# Reshaping a minibinder against an alpha-L-rhamnosidase domain

A lone glutamate, the only acidic residue of the site, sits on a strand amid polar and aliphatic side chains. It belongs to the target, the alpha-L-rhamnosidase C-terminal domain-containing protein of Echinimonas agarilytica.

Target sequence: MNSLNHYAYGTVSRYFYEGILGIKPKSAGFKEITVSPKFGSQLTEVKGGYRTPHGEIVVSWQRNQQLVKLEVVVPKNTTVEIQLPQLSNKSLTLNGNVVTAASELKQLEAGTYQIEGVLHAAFD

Starting binder, 82 residues: QSRFDKIVDFTKKLKEHGIDFDPSIVDAVMIGGDKKKYAKKMKKQMKNYSPKQKKIFIKYLKELLKDLPEKNRKRFFKYLEQ

Computed backbone of the complex, before any changes:
Amino acid sequence: MNSLNHYAYGTVSRYFYEGILGIKPKSAGFKEITVSPKFGSQLTEVKGGYRTPHGEIVVSWQRNQQLVKLEVVVPKNTTVEIQLPQLSNKSLTLNGNVVTAASELKQLEAGTYQIEGVLHAAFD
Amino acid sequence: QSRFDKIVDFTKKLKEHGIDFDPSIVDAVMIGGDKKKYAKKMKKQMKNYSPKQKKIFIKYLKELLKDLPEKNRKRFFKYLEQ
């Protein structure tokens, strides 16, 4: 099992939080955030957080073969769009409920979101 | 215990008995995928299992799918037995 647990600020960690966890601001001050994790072949478990003026956004995921479990913790006064282009839209659940449209992931407010799905290649 | 965790536990138990299995097949069944289609895919995976391995596989598969609605579970196993 390959895992990475990292909490970071600054330039040296930009690859980690932007590249692997996919945490990027949509607006100045991190009030609106995009989360688009990359489920790399070498890593099977990743957890990281990024402190914003509104609190800490935490993103973690696990992968077992094609299966993925993702958790996103959104701080108060913050909205998140979760983008999952690597996951099949046929198997995606949010907090146990089947996701039928991408709009269900576009404006998630403060809370904890658990997403499970299958890497797209597994359904082809 | 999440769907992910249940499937990981399932595949781990199978590996302990020397049984390799594509977990995406059971994931599809658990979320309401086409039961005939995925029963066929599952049978293809099972064709290389020994009789003992098939018994073990079916035992753990029944435990994994026990919380599905009864109609869906019965329909899936009906296709699997064909």

All structures and binding outcomes here are computed predictions, not measurements.

At the start, the binder's S2 and R3 hydrogen-bonded to that glutamate, target E116, and R3 also formed a salt bridge with it. In binder helix 1, F4 lay against target Q62 to N64 and L67 to K69, D5 paired with target K69, and I7 touched target L67. Binder helix 2 contributed P23, D27 and I31. Each variant was built on the best design so far, called the working design.

## 1. V8T+I31L

For predicted binding, V8T+I31L was highly beneficial. In helix 1, valine had only rested against target N64, whereas the similarly sized threonine hydrogen-bonded to it. In helix 2, leucine kept isoleucine's contact with target S91 and also reached target T93.

Elsewhere, binder F4 gained packing against target E116, binder T11 bonded to target N64, and the backbone of binder F21 bonded to target Q65. Neither replacement could be credited alone, and both entered the working design.

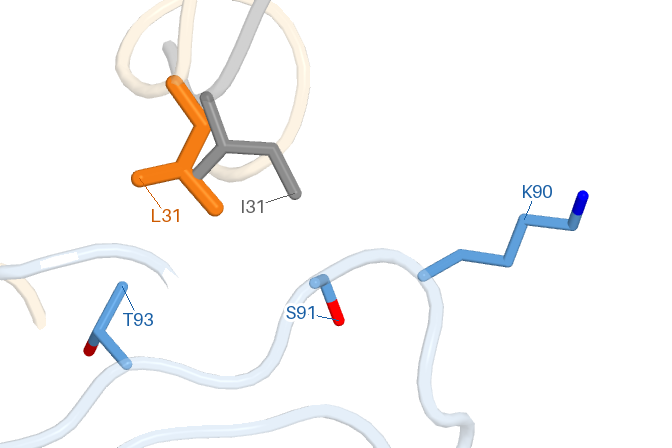
I31L beside target K90, S91 and T93, with the old side chain gray, the new one orange and target residues blue. Here and below, any dashes link polar atoms that lie close in one sampled model; the text follows the consensus of the predictions, so the two can differ.

## 2. R3Y+I25A

With R3Y+I25A, the binder was predicted to hold the target far less firmly. No reliable bound arrangement emerged. Tyrosine could not reproduce the salt bridge from R3 to target E116, and the arginine's hydrogen bond to target T93 was also at stake. I25 had no consistent target contact, so any effect there may have come through the binder's fold. The pair was discarded.

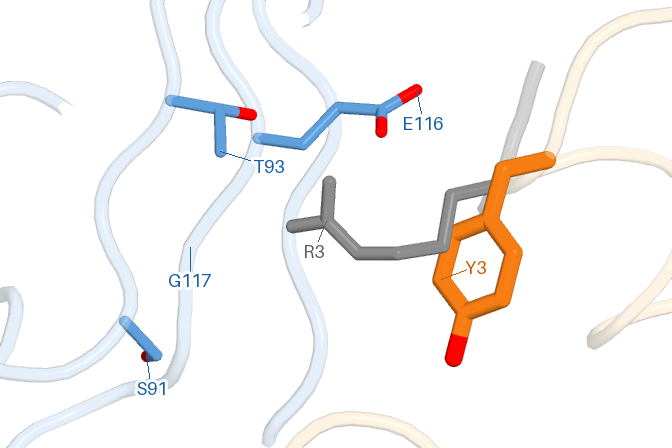
R3Y overlaid on the earlier pose, with target S91, T93, E116 and G117.

## 3. S24A

Against the working design, S24A likely tied on modelled binding. Serine and alanine alike only grazed target L67 and V118 from helix 2, suggesting that the hydroxyl contributed little. Serine stayed.

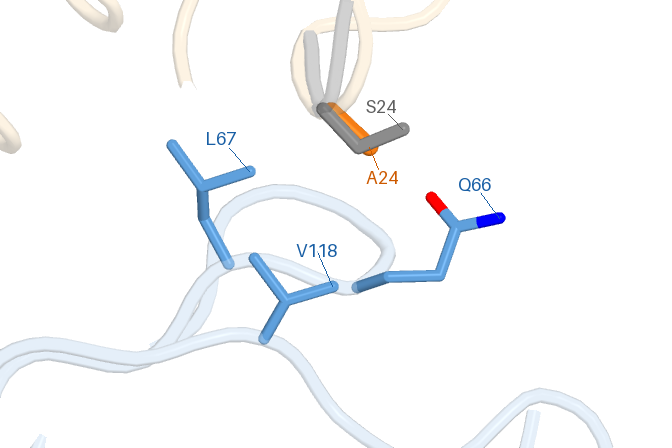
S24A beside target Q66, L67 and V118.

## 4. D27A

The computed interface after D27A was plausibly much less stable. Alanine still touched target L67, as aspartate had, and binder A28 gained a contact with target F123, so the contacts did not explain the loss. This helix 2 position may need more than a methyl group. The replacement was dropped.

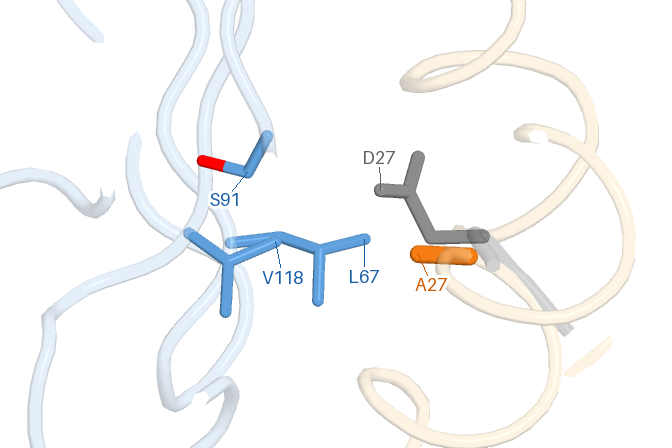
D27A with target L67, S91 and V118.

## 5. T11E+I25E

When T11E+I25E was tried, binding fell sharply, according to the model. Binder E11 hydrogen-bonded to target Q65 as well as N64, yet binder F4 lost its packing against target E116, and binder F21 lost its backbone bond to target Q65. Position 25 remained off the interface. Either glutamate might have shifted how the helices sat, and neither was kept.

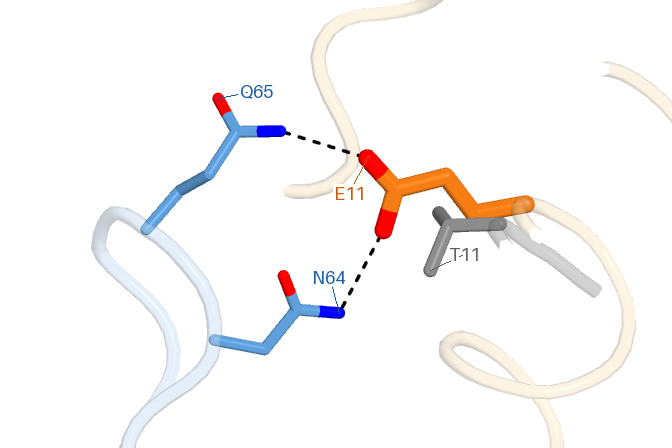
T11E near target N64 and Q65.

## 6. R3N+D27L

The R3N+D27L variant performed worse than the working design in the prediction. The short, neutral asparagine scarcely reached target E116, giving up the salt bridge and the bond to target T93. Leucine at 27 kept contact with target L67 and added S91. The losses at position 3 may have outweighed that packing, though the effects were not separated. The pair was set aside.

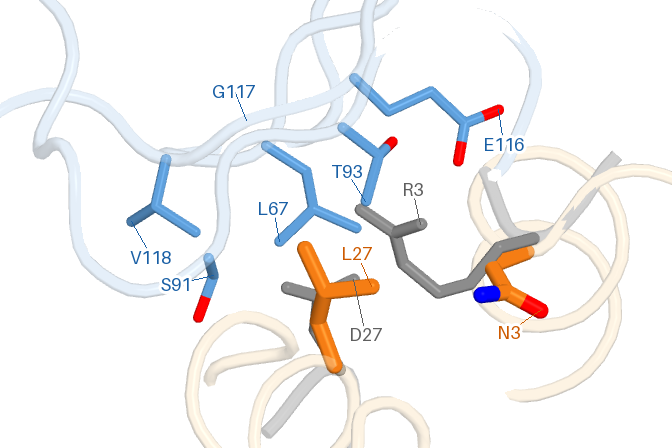
R3N+D27L among target L67, S91, T93, E116, G117 and V118.

## 7. K12Q

As far as predicted binding went, K12Q was neutral. Neither side chain engaged the target consistently from this part of helix 1. The hydrogen bond from binder S2 to target E116 disappeared at no evident cost. Lysine was retained.

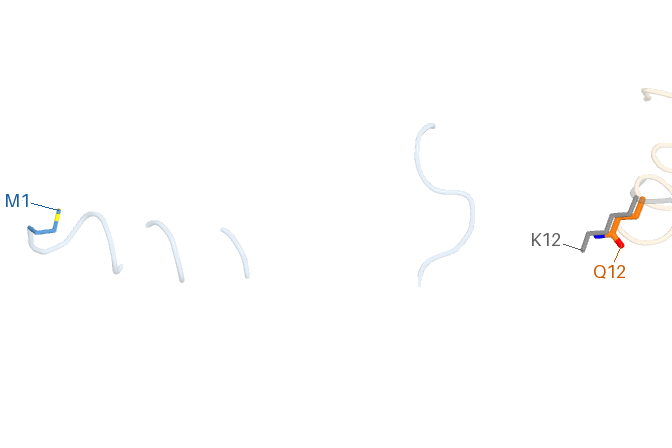
K12Q with target M1.

## 8. F4R+D27F

With F4R+D27F, the binder's modelled grip was far weaker. It could not be placed on the target with confidence. F4 had spread its ring across the target strands around L67 and K69, where a flexible, charged arginine probably fitted poorly. The effect of phenylalanine at 27, where aspartate had touched target L67, could not be read separately. Both were rejected.

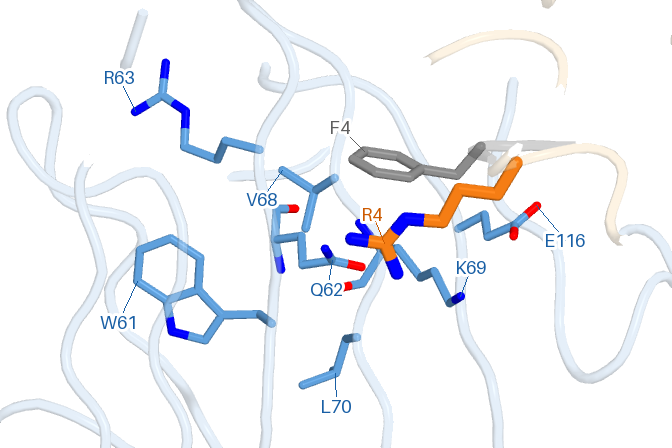
F4R overlaid on the earlier pose, near target Q62, R63, V68, K69 and E116.

## 9. P23E+L31Y

P23E+L31Y likely lost to the working design on predicted binding, and by a wide margin. There was no dependable pose to inspect. In helix 2, P23 had nestled against target N64, Q65 and L67, and L31 against target S91 and T93. Exchanging the compact proline for a charge, or enlarging the leucine, could have spoiled that fit. Neither was carried forward.

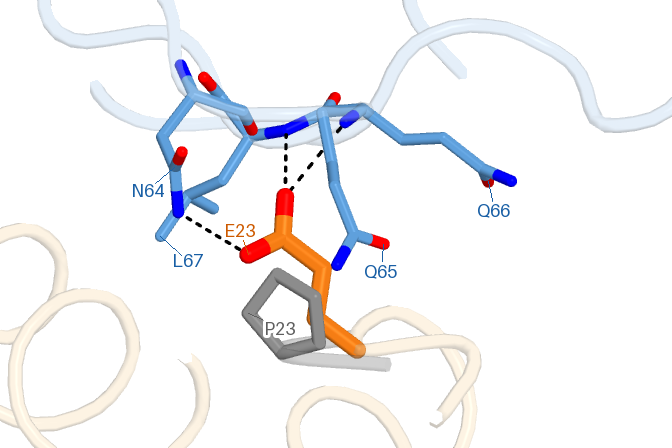
P23E beside target N64, Q65, Q66 and L67.

## 10. F4D

After F4D, the modelled interface was plausibly far less stable. The binder found no convincing position. Aspartate is too small to cover the surface beneath the phenyl ring, and it would bring negative charge near target E116. This single replacement pointed to F4 as an anchor, and phenylalanine stayed.

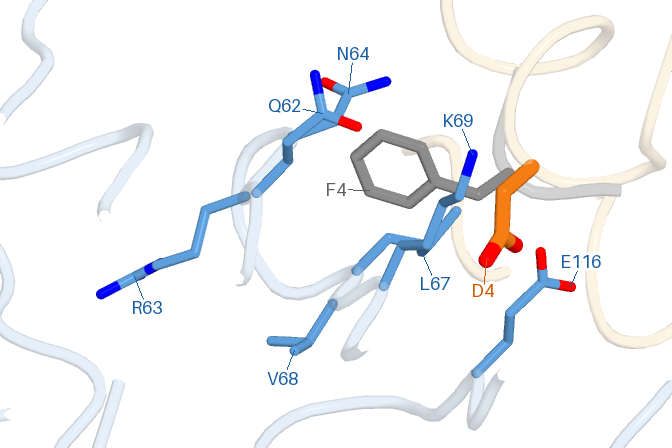
F4D overlaid on the earlier pose, with target Q62 to N64, L67 to K69 and E116.

## 11. P23R

On trying P23R, computed binding dropped steeply. The bound arrangement became uncertain, this time with the proline alone replaced. Its small, rigid ring probably both shaped helix 2 and fitted the target's turn around Q65, which arginine would struggle to do. Proline was kept.

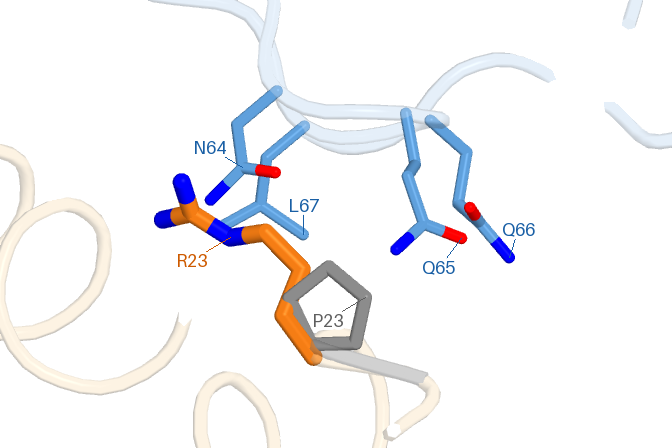
P23R overlaid on the earlier pose, with target N64 to L67.

## 12. S2D+L31M

The S2D+L31M variant was predicted to perform worse than the working design. In the binder's opening loop, aspartate gained a salt bridge to target K69 but traded serine's hydrogen bond to target E116 for a close approach of like charges. Methionine touched target S91 and T93 as leucine had, and binder D27 gained a bond to target S91. Repulsion was a plausible but unisolated cause, and the pair was dropped.

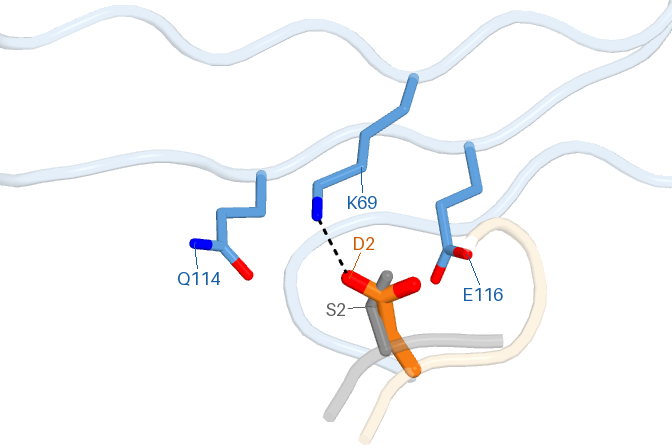
S2D near target K69, Q114 and E116.

## 13. F4Y+F21R

For modelled binding, F4Y+F21R was strongly detrimental. Tyrosine covered the same target residues as phenylalanine and bonded to the backbone of target R63 and N64, but its own backbone no longer bonded to target E116. In the binder's loop, R21 kept the backbone bond to target Q65, while nearby P23 lost contact with target L67. Either replacement may have nudged the binder out of register, and neither was adopted.

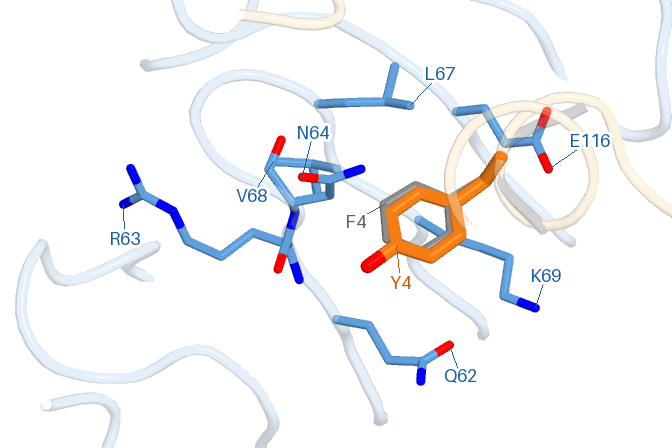
F4Y against target Q62 to N64, L67 to K69 and E116.

## 14. F4R+F21I

With F4R+F21I, the binder was expected to hold the target much less firmly. No trustworthy complex resulted. Binder F21 had bonded to target Q65 through its backbone, which isoleucine could in principle also do, so suspicion fell mainly on the missing ring at position 4. The working design stood.

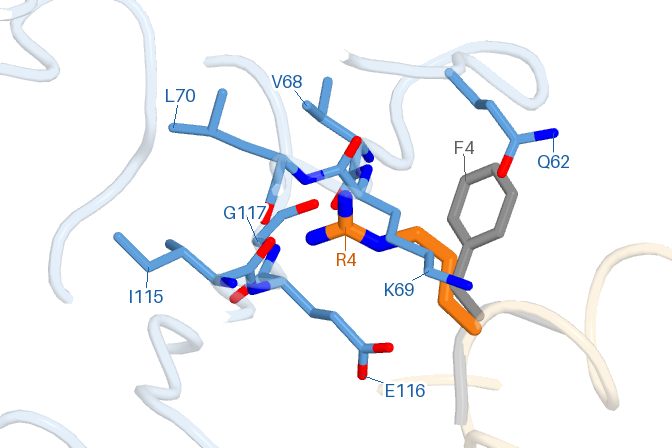
F4R overlaid on the earlier pose, near target Q62, V68, K69, I115 and E116.

## 15. F4L

Against the working design, F4L likely lost heavily on computed binding. Even this nonpolar replacement left the pose unresolved. Hydrophobicity alone therefore seemed insufficient, with the target strands apparently preferring a broad, flat ring. Leucine was rejected.

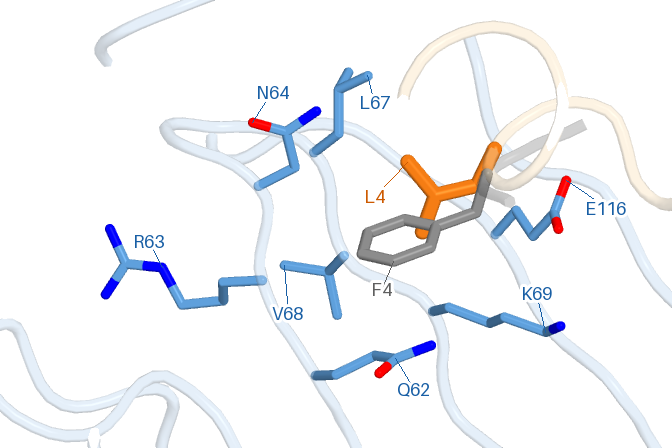
F4L with target Q62 to N64, L67 to K69 and E116.

## 16. F4R

The predicted interface after F4R alone was plausibly far less stable. Once more, the ring's extensive packing gave way to an uncertain placement. Arginine here was thus sufficient for losses like those of variants 8 and 14, although that did not show its partners to be harmless. F4 remained.

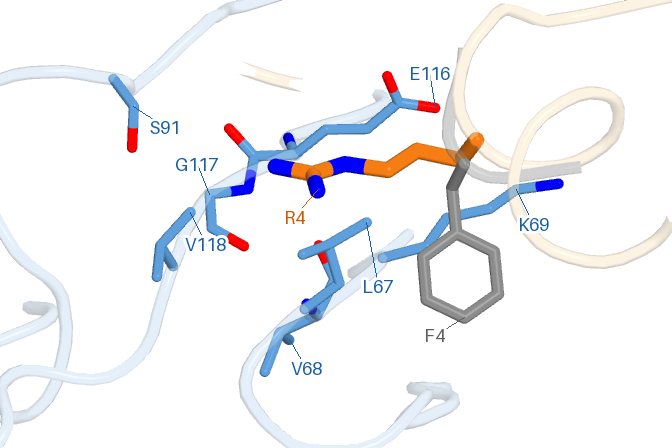
F4R overlaid on the earlier pose, with target L67 to K69, S91 and E116 to V118.

## 17. D27Y

When D27Y was tried, binding rose, according to the model. Aspartate had touched only target L67. Tyrosine also lay against target S91, E116, G117 and V118, and hydrogen-bonded to the backbone of S91 and E116. Its ring probably filled open space while its hydroxyl met exposed backbone groups.

Binder R3 gave up target T93 and E116, salt bridge included, and bonded to the backbone of target G96 instead. D27Y joined the working design.

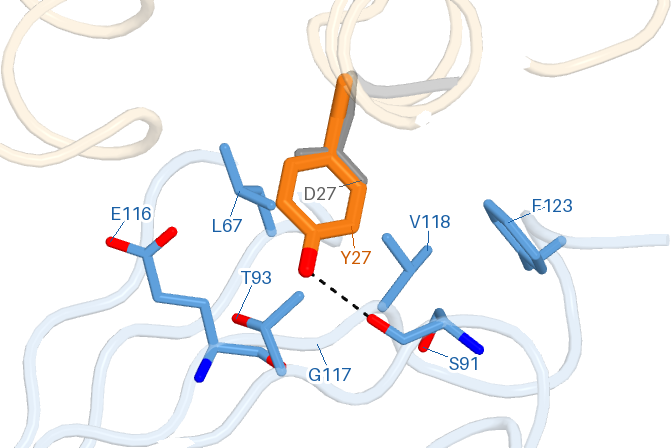
D27Y among target L67, S91, T93, E116 to V118 and F123.

## 18. I7M+L31I

The I7M+L31I variant performed worse in the prediction than the working design, which now carried Y27. Methionine preserved the contact with target L67, while isoleucine at 31 kept target S91 and exchanged T93 for F123. Binder T8 lost its bond to target N64, and binder P23 its contact with target L67. Those indirect losses may explain the decline, and the pair was discarded.

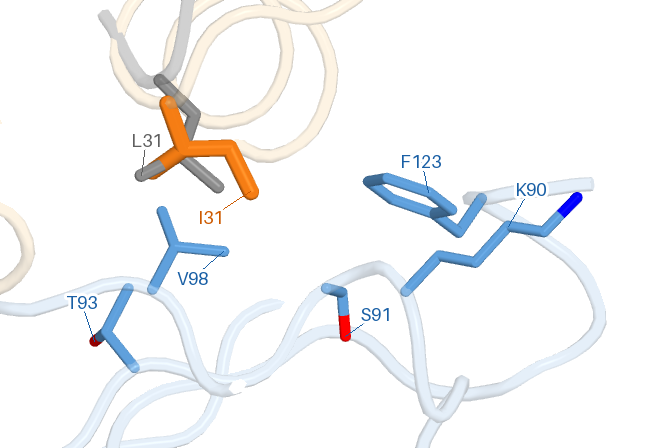
L31I near target K90, S91, T93, V98 and F123.

## 19. I7T

As far as predicted binding went, I7T was very detrimental. Threonine still touched target L67, but helix 2 lost contacts: P23 with target L67, Y27 with target G117, and L31 with target T93. The larger, nonpolar isoleucine in helix 1 probably helped seat the neighboring helix, and it was retained.

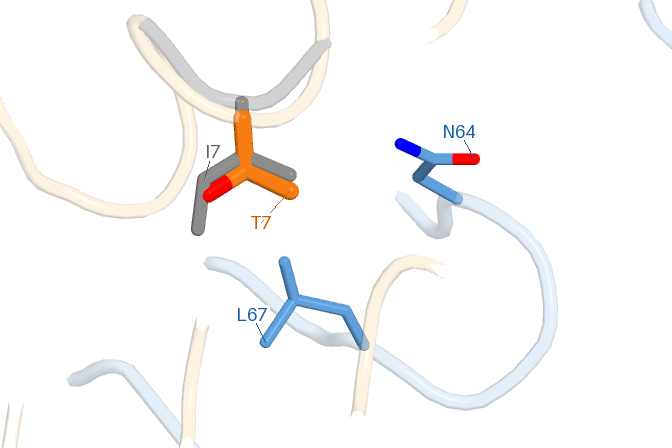
I7T beside target N64 and L67.

## What this target wants from a binder

The best design was variant 17, carrying V8T+I31L+D27Y. It was predicted to bind far better than the start, with a confidently modelled interface.

Final sequence: QSRFDKITDFTKKLKEHGIDFDPSIVYAVMLGGDKKKYAKKMKKQMKNYSPKQKKIFIKYLKELLKDLPEKNRKRFFKYLEQ

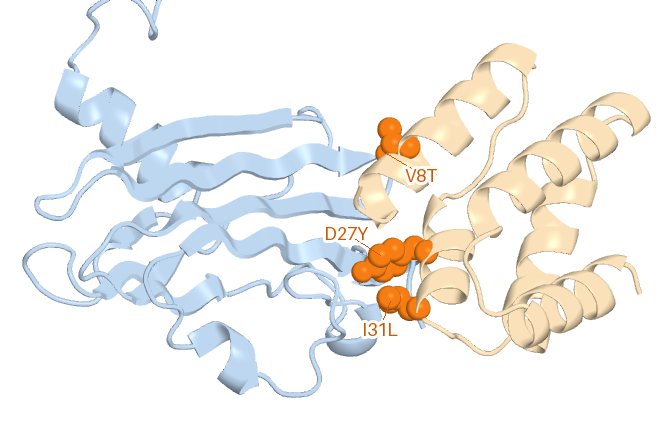
The final complex, with the target pale blue, the binder pale orange and the side chains from V8T+I31L+D27Y as orange spheres.

The predictions favor phenylalanine at binder position 4, spread across the target strands, with isoleucine at 7 and proline at 23 gathered around target L67. They favor tyrosine at 27, which combines packing with hydrogen bonds to the backbone of target S91 and E116. At the edges, they support threonines at 8 and 11 facing target N64, and leucine at 31 against target S91 and T93, although T8 and L31 were introduced only together.

They disfavor charged or aliphatic replacements at 4, threonine at 7, arginine at 23 and alanine at 27. Paired replacements suggest, less firmly, keeping binder R3 and avoiding an acid at position 2 beside target E116. Added hydrogen bonds did not rescue variants that lost packing elsewhere, so the predictions favor polar additions that leave the packing of binder F4 and P23 intact.